The target is a CoA-binding domain-containing protein from Pichia.

Target sequence: MFFAPGRKYAVLGASTNRGKFGNKILRWYINHKLPVKPINPSAEEVEGVKAYPTLNKYIEDLSISDEPIGVSVVTPPQVSFEMFKEVLEKRNADKIASIWFQPGSFDSKVVKYVIEKLGVSKDSVISNNDCILVSGEGKLRDEI

Starting minibinder: SRLRRQLRAIEQALDDFLAEMPVRALFSDDGDGSPETQRDQAELLSIMRDFKAAERAVEALSDPSSPAGLDLERALDRIRAEFDRLAEAVAAR

Modelled complex:
């Protein structure tokens, strides 16, 4: 399951440009009142929310009582791969509970990596070209 | 049944389209955010929403030969035609 009660979220590739897809996804989380942070290499905030340059920087700001996070991925496969490799290198794999790869953000290499190396449950990884703007509300309703 | 074949065909066409490198810009942060890109995004999202709704309706259908089943066949034909037009337009860019 991608969603869970009390889970916090990240959008990897959340642009400040409202015409780009990562911004629309960030706004989707905000509109559904889900706790979310944009991951953006250069912006200090996106849509009024504090941004982090990497997943690890966001994870480091989580309190000890926070559950592992869900990650919506909008970056190209090679960018996504390097980000998750950095998560593993920093021993933060147990801080990632679920991953939703948007269409075009994955290949077999990165999907295999997050399941086999990062240890995210296969049932908690979405890599079927489903889009959160299409199916997210229904999944949220079914899973929470 | 014809409904199931239509569903599989559209799903496969969507998967093939979304695997192409130029199409990644519609769903990734490295897109240009232009009005043309946003229009293509919106049209593709509309097609995907219609397809998901049709898929759910087929799953709930008890009789494919009923008026409801025939309406779904026509709806899937329209969805496929809309997709084909979008895919052709994107390829021409």
């Amino acid at each position: 399951m991608f969603f869970a009660p009390g889970r916090k979220y990240a959008v990897l590739g959340a642009s400040t440009n409202r015409g780009k897809f990562g911004n629309k996804i960030l706004r989707w989380y905000i509109n559904h009142k889900l706790p979310v942070k944009p991951i953006n290499p250069s912006a200090e905030e996106v849509e009024g929310v504090k941004a982090y340059p990497t997943l690890n920087k966001y994870i480091e700001d989580l309190s000890i009582s926070d559950e592992p996070i869900g990650v919506s991925v909008v970056t190209p496969p090679q960018v996504s791969f390097e980000m998750f490799k950095e998560v593993l290198e920093k021993r933060n794999a147990d801080k990632i509970a679920s991953i939703w790869f948007q269409p075009g953000s994955f290949d077999s290499k990165v999907v295999k990596y997050v399941i086999e190396k990062l240890g995210v449950s296969k049932d908690s990884v979405i890599s079927n070209n489903d889009c959160i703007l299409v199916s997210g509300e229904g999944k949220l309703r079914d899973e929470i | 049944s014809r409904l199931r074949r239509q569903l599989r065909a559209i799903e496969q066409a969507l998967d093939d389209f979304l695997a192409e490198m130029p199409v990644r810009a519609l769903f990734s942060d490295d897109g240009d955010g232009s009005p043309e890109t946003q229009r293509d995004q919106a049209e593709l999202l509309s097609i995907m929403r219609d397809f998901k709704a049709a898929e759910r309706a087929v799953e709930a259908l008890s009789d494919p030969s009923s008026p409801a089943g025939l309406d779904l066949e026509r709806a899937l034909d329209r969805i496929r035609a809309e997709f084909d037009r979008l895919a052709e337009a994107v390829a021409a860019r």

All structures here are computed, so every effect on binding is a prediction rather than a measurement.

## Round 1: R24Q, D29E, R49Y

Problem: The binder's Arg24 rests on the target's Gly104, loop residue Asp29 meets Gly13, Lys20 and Val74, and Arg49 touches Val134 and hydrogen-bonds to Leu133's backbone. Is the predicted effect of R24Q, D29E and R49Y on affinity positive, negative or null?

Solution: Negative, so the starting design remains the current lead. Glu29 trades the backbone bond with Val74 for a bond to Gly22, and Tyr49 loses the bond to Leu133. No single swap can be blamed.

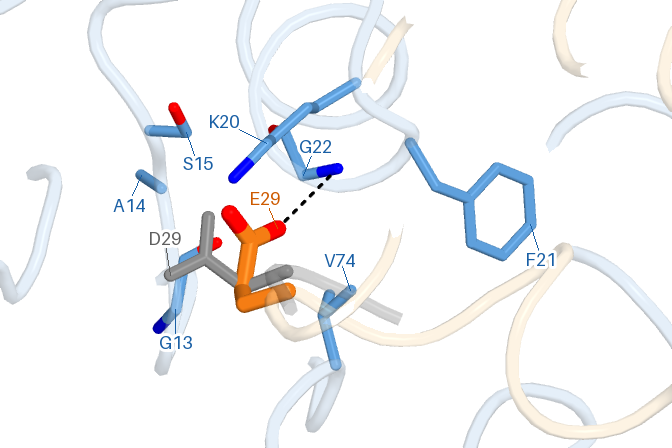
D29E near target Gly13, Lys20 and Val74, with the old side chain gray, the new one orange and target residues blue. Each close-up shows one of several predicted models, with close polar atoms joined by dashes; the text follows the consensus of the predictions, so the two can differ.

## Round 2: L18M, D32S, L45F

Problem: Leu18, in the binder's first helix, touches target Pro103 and Asn129. Asp32 grazes Asn17 and Lys20, while third-helix Leu45 nestles against Phe21, Cys131 and Leu133. Would L18M, D32S and L45F improve predicted binding?

Solution: No, a large setback, and all are dropped. No reliable binding arrangement emerges. Phenylalanine may crowd that hydrophobic patch, though the other swaps could be responsible.

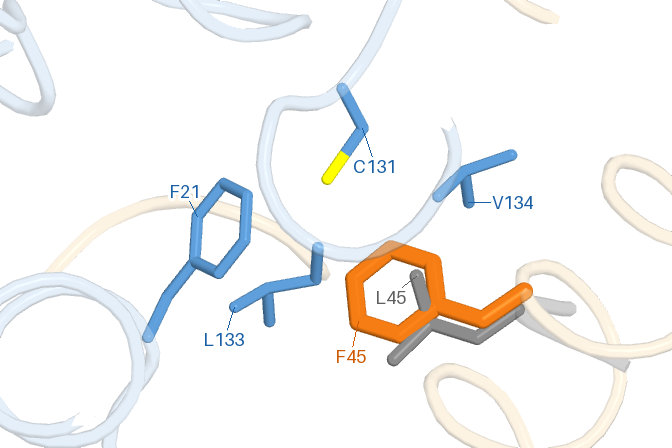
L45F with target Phe21, Cys131, Leu133 and Val134.

## Round 3: S28T

Problem: The binder's loop residue Ser28 only brushes target Phe21 and Val74. Would S28T tighten or loosen the modeled grip?

Solution: Tighten it, and Thr28 joins the current lead. It settles against Val74, Gly104 and Ser105, while binder Asp30 reaches Pro76 and Gln41 reaches Phe21. The added methyl group probably fills space that serine leaves empty.

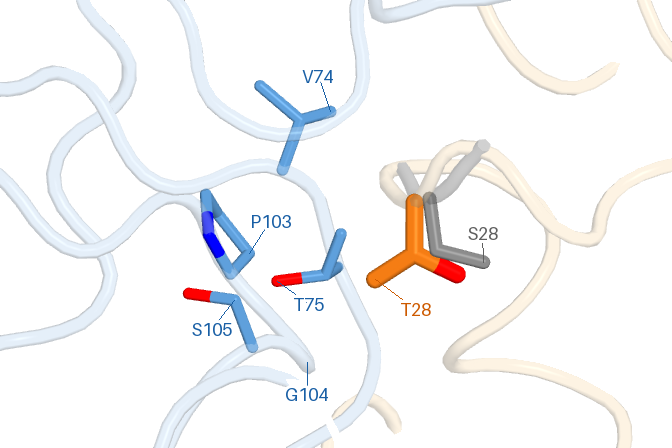
S28T with target Val74, Gly104 and Ser105.

## Round 4: F27L

Problem: Phe27, in the binder's second helix, lies against target Phe21 and Pro103. Does F27L cost any predicted binding?

Solution: No, it gains binding and is kept. Leu27 holds both contacts, and binder Asp29 adds hydrogen bonds to Ser15 and Gly22's backbone. A smaller hydrophobic side chain may let the neighboring loop seat better.

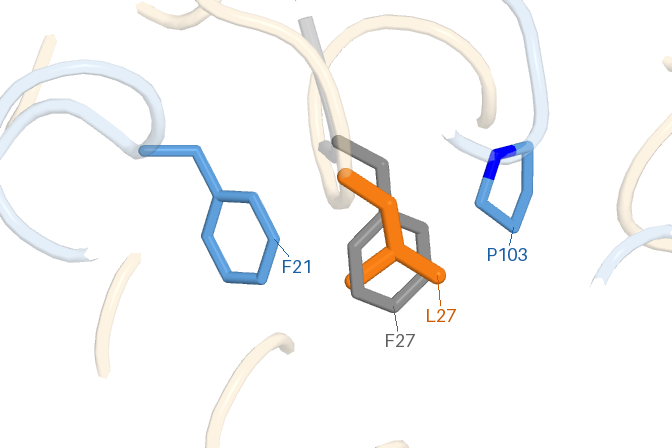
F27L with target Phe21 and Pro103.

## Round 5: L26K

Problem: Next door, binder Leu26 skims target Phe21. Is the computed effect of L26K positive, negative or null?

Solution: Strongly negative, so Leu26 stays. Lys26 finds no lasting partner, and binder Asp29 loses its hydrogen bonds to Ser15. Leucine may support the binder's own fold in a way that charged lysine cannot.

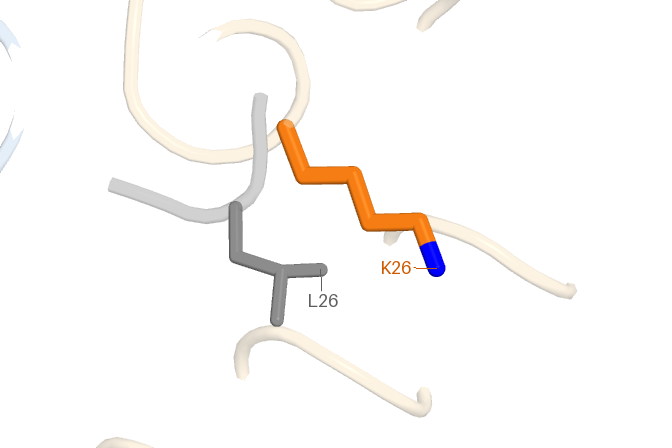
L26K, with no target residue close enough to draw.

## Round 6: R24E

Problem: The binder's second-helix Arg24 leans on target Gly104. Would replacing the current lead with the R24E variant improve expected binding?

Solution: No, a major setback, and it is discarded. Glu24 has no stable contact with the target. Shorter reach and reversed charge could both contribute.

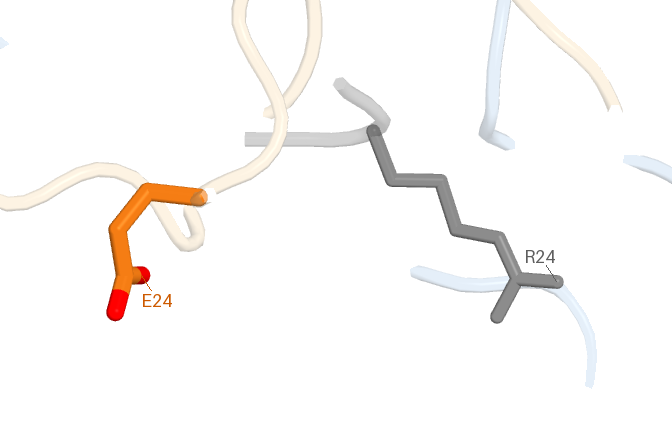
R24E, with the old binder laid onto the new pose and no target residue close enough to draw.

## Round 7: L27Y

Problem: Binder Leu27 contacts target Phe21 and Pro103. Would L27Y tighten or loosen the predicted grip?

Solution: Loosen it greatly, so Leu27 stays. Tyr27 keeps Phe21 but loses Pro103, and binder Asp29 gives up its bonds to Ser15. Since leucine also beats phenylalanine, this spot seems to prefer a compact nonpolar group to an aromatic ring.

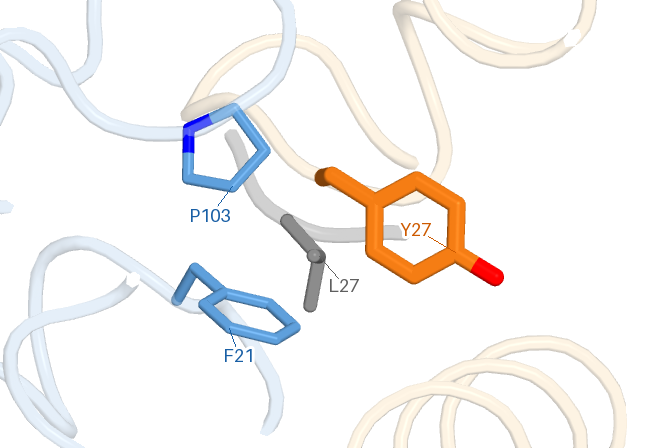
L27Y with target Phe21 and Pro103.

## Round 8: R24L

Problem: Binder Arg24 still rests against target Gly104. Does R24L cost anything in modeled binding?

Solution: Yes, binding is lost and the swap is dropped. Leu24 only just reaches Gly104. With an uncharged replacement also falling short, arginine's length, positive charge or both appear to matter.

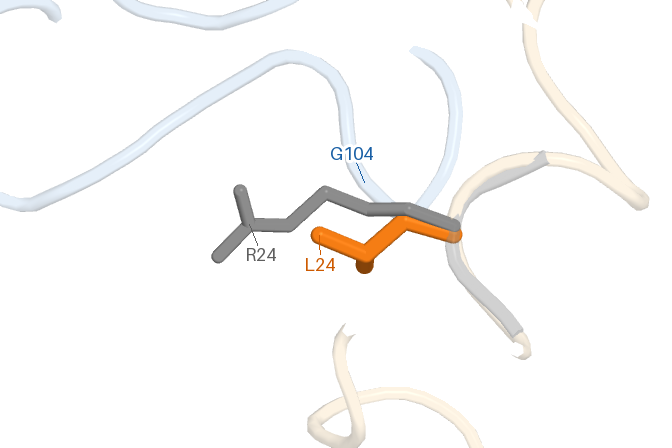
R24L with target Gly104.

## Round 9: R24A, D30Y, L45Y

Problem: The binder's Arg24 touches target Gly104, Asp30 touches Pro76, and Leu45 covers Phe21, Cys131 and Leu133. Is the predicted effect of R24A, D30Y and L45Y positive, negative or null?

Solution: Sharply negative, and none is kept. The complex cannot be modeled with confidence. Losing arginine's reach and adding bulky rings are both plausible causes, which this round cannot separate.

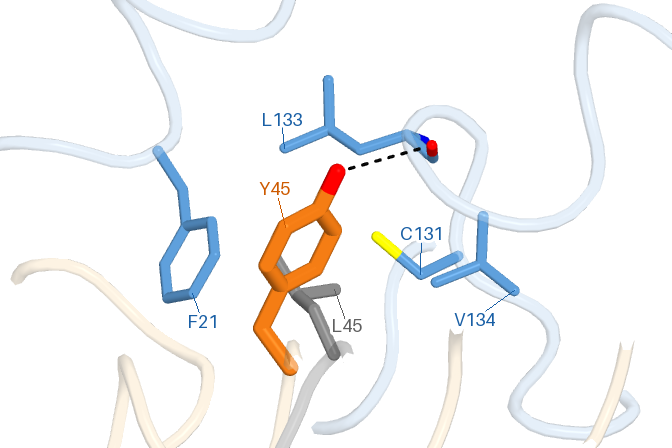
L45Y with target Phe21, Cys131, Leu133 and Val134.

## Round 10: D30E, L44F, K52R

Problem: Binder Asp30 touches target Pro76. In the third helix, Leu44 has no regular target partner, and Lys52 grazes Asp130, Val134 and Ser135. Would D30E, L44F and K52R improve predicted binding?

Solution: Yes, an improvement, and all three enter the current lead. Arg52 forms a salt bridge with Asp130 and a hydrogen bond to Asn128's backbone. Glu30 keeps Pro76, and Phe44 stays off the target. Binder Leu14 gains Asn129 and Arg24 gains Pro77, although Asp29's bonds to Ser15 disappear. Arginine's broad charged tip, able to engage several oxygens, is a plausible explanation, but no variant isolates it.

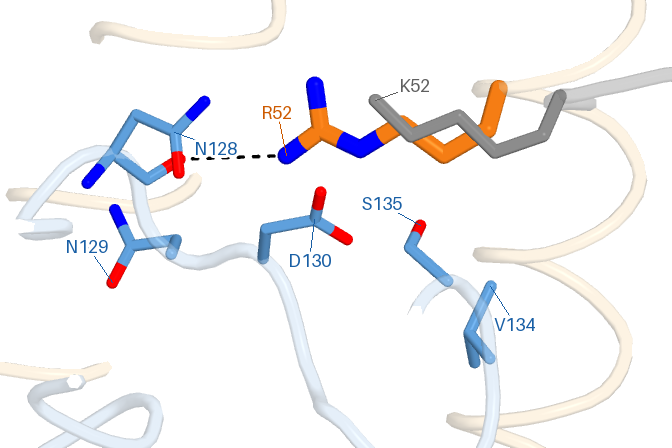
K52R with target Asn128, Asp130 and Val134.

## Round 11: L18I

Problem: Binder Leu18 now sits against target Pro103. Would L18I tighten or loosen the computed grip?

Solution: Loosen it substantially, so Leu18 stays. Ile18 touches both Pro103 and Asn129, but binder Leu14 loses Asn129 and Leu45 loses Val134. Isoleucine branches closer to the backbone, which may shift how the helices sit.

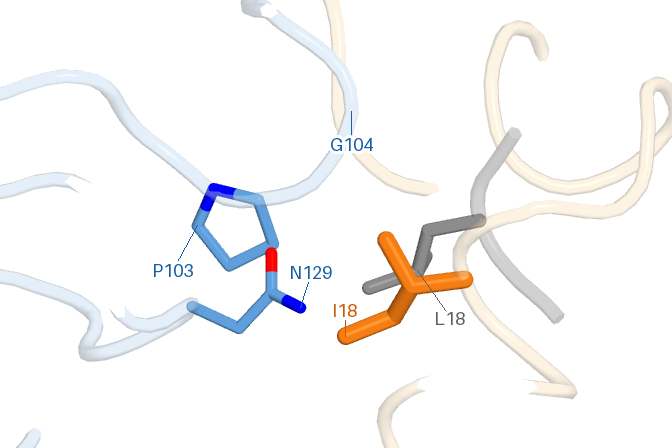
L18I with target Pro103, Gly104 and Asn129.

## Round 12: Q41V

Problem: Gln41, in the binder's third helix, lies along target Phe21. Does Q41V cost any predicted binding?

Solution: Yes, a great deal, and it is rejected. Val41 still touches Phe21, but binder Leu27 loses Phe21 and Pro103, and Gln38 loses its hydrogen bond to Lys24. Short, branched valine may disturb the fit around the ring.

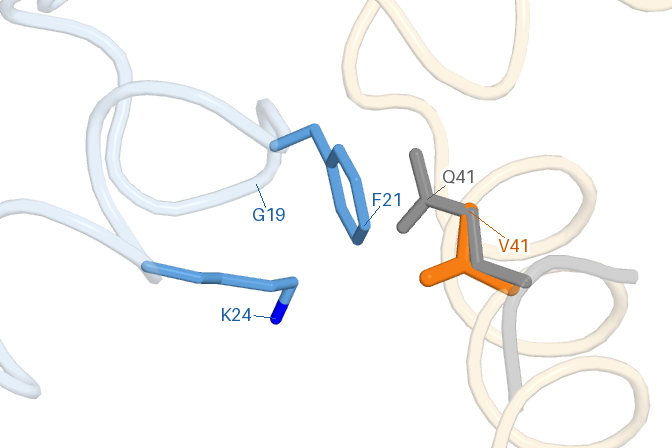
Q41V with target Gly19, Phe21 and Lys24.

## Round 13: E11Q, L18I, E82R

Problem: The binder's first-helix Glu11 brushes target Asn128 and Asn129, Leu18 touches Pro103, and fourth-helix Glu82 has no steady partner there. Is the expected effect of E11Q, L18I and E82R positive, negative or null?

Solution: Strongly negative, leaving the current lead unchanged. Ile18 again adds Asn129, while binder Leu45 loses Cys131 and Val134. L18I alone is already costly, so this says little about the other swaps.

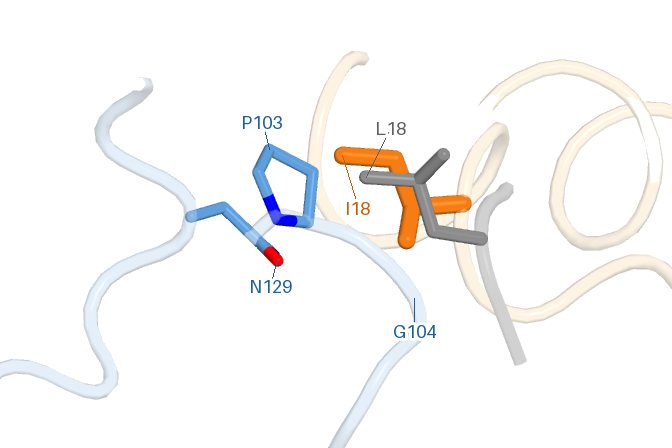
L18I with target Pro103, Gly104 and Asn129.

## Round 14: A57G

Problem: Ala57, in the binder's third helix, makes no consistent target contact. Would the A57G variant improve modeled binding?

Solution: No, a setback, so Ala57 stays. Gly57 makes no contact either, yet binder Arg24 loses Gly104, Leu27 loses Pro103 and Leu45 loses Cys131. Glycine tends to destabilize helices, which could unsettle the interface from a distance.

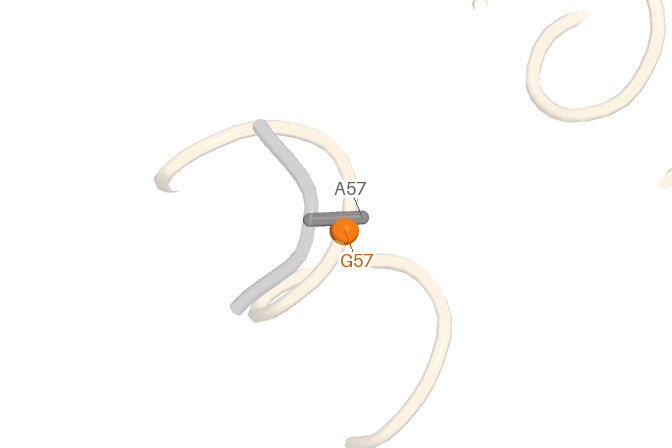
A57G, with no target residue close enough to draw.

## Round 15: E11D, R24Q, R52Y

Problem: Binder Glu11 skims target Asn128 and Asn129, Arg24 spans Pro76, Pro77 and Gly104, and Arg52 pairs with Asp130. Would E11D, R24Q and R52Y tighten or loosen the predicted grip?

Solution: Loosen it greatly, and all are dropped. Asp11 falls out of contact, and Gln24 keeps only Pro77. Tyr52 hydrogen-bonds to Asn129 and Asp130 but, being neutral, cannot form the salt bridge. Losing either arginine could contribute.

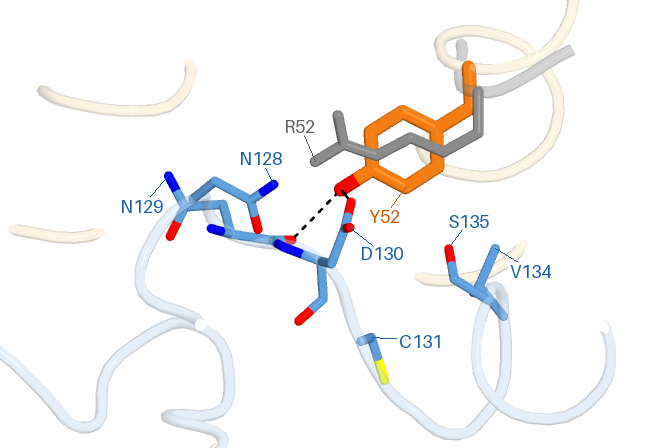
R52Y with target Asn129, Asp130 and Val134.

## Round 16: S65G

Problem: Ser65 sits in a binder loop without lasting target contact. Does S65G cost any computed binding?

Solution: No cost; binding roughly holds, and without a gain the current lead stands. Gly65 also stays off the target, though binder Gln41 loses Phe21. A loop probably accommodates glycine more easily than a helix does.

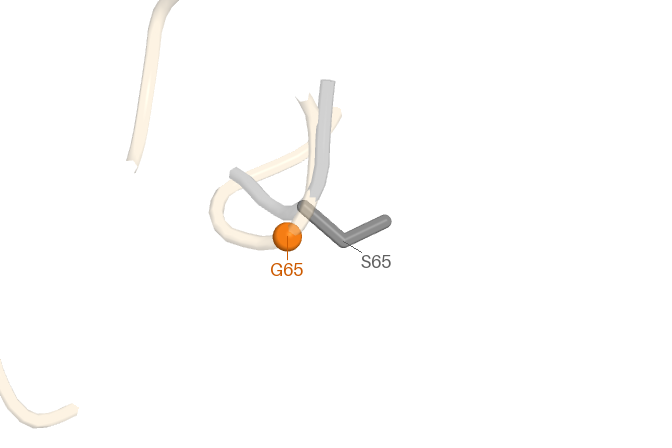
S65G, with no target residue close enough to draw.

## Round 17: E30D, L45P, R52K

Problem: Binder Glu30 touches target Pro76, Leu45 covers Phe21, Cys131, Leu133 and Val134, and Arg52 pairs with Asp130. Is the predicted effect of E30D, L45P and R52K positive, negative or null?

Solution: Severely negative, and none is kept. No trustworthy complex emerges. Helix-breaking proline is the natural suspect, but the swaps also undo part of round 10.

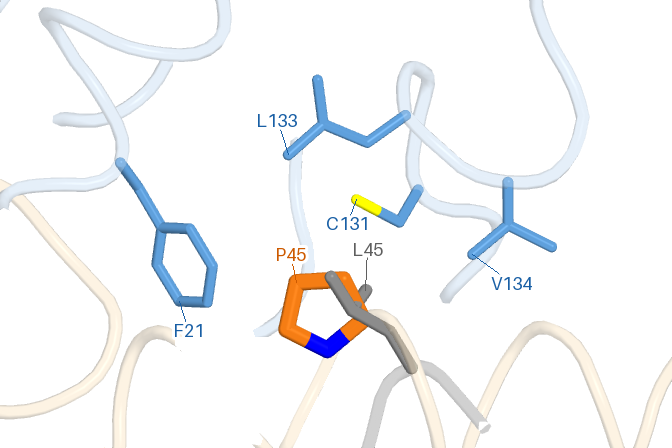
L45P with target Phe21, Cys131, Leu133 and Val134.

## Round 18: R49K

Problem: The binder's third-helix Arg49 leans on target Val134. Would the R49K variant improve expected binding?

Solution: No, a setback, so Arg49 stays. Lys49 keeps both the charge and the Val134 contact, so the contacts do not explain the loss.

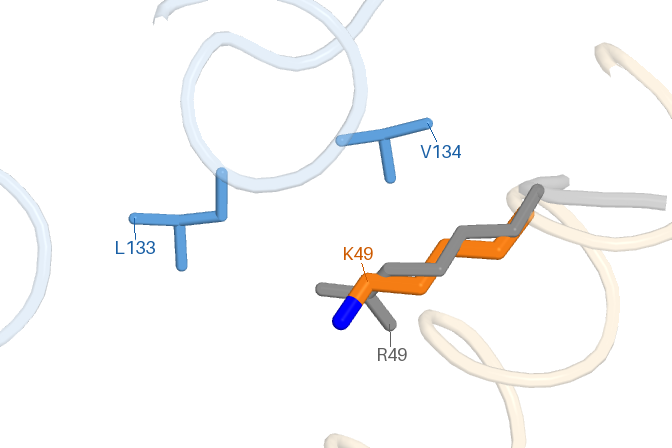
R49K with target Leu133 and Val134.

## What the target wants

The best design comes from round 10 and carries F27L, S28T, D30E, L44F and K52R. It is predicted to bind far better than the start, with a confidently modeled interface.

Final sequence: SRLRRQLRAIEQALDDFLAEMPVRALLTDEGDGSPETQRDQAEFLSIMRDFRAAERAVEALSDPSSPAGLDLERALDRIRAEFDRLAEAVAAR

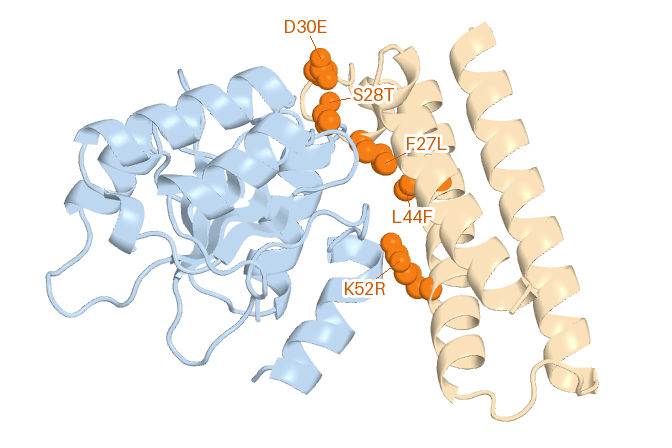
The final complex, with the target pale blue, the binder pale orange and side chains that differ from the start as orange spheres.

The predictions favor moderately sized hydrophobic side chains at the center: binder Leu18 and Leu27 against target Pro103, and Leu27 and Leu45 against Phe21, with Leu45 extending to Cys131, Leu133 and Val134. Gln41 flanks Phe21. In the binder's loop, Thr28 fits against Gly104, Asp29 bonds backbone to backbone with Val74, and Glu30 meets Pro76.

Around this center they favor long arginines: Arg24 across target Pro76, Pro77 and Gly104, Arg49 on Val134, and Arg52 paired with Asp130, though the last is tested only alongside other swaps. Binder Asp15 and Gln38 supply hydrogen bonds to target Asn129 and Lys24.

They disfavor aromatic rings at binder position 27, branching near the backbone at 18 and 41, lysine at 26 and 49, shorter replacements for Arg24, and glycine within the helix at 57. Rings or proline at 45 also look risky, although that evidence comes only from combined swaps.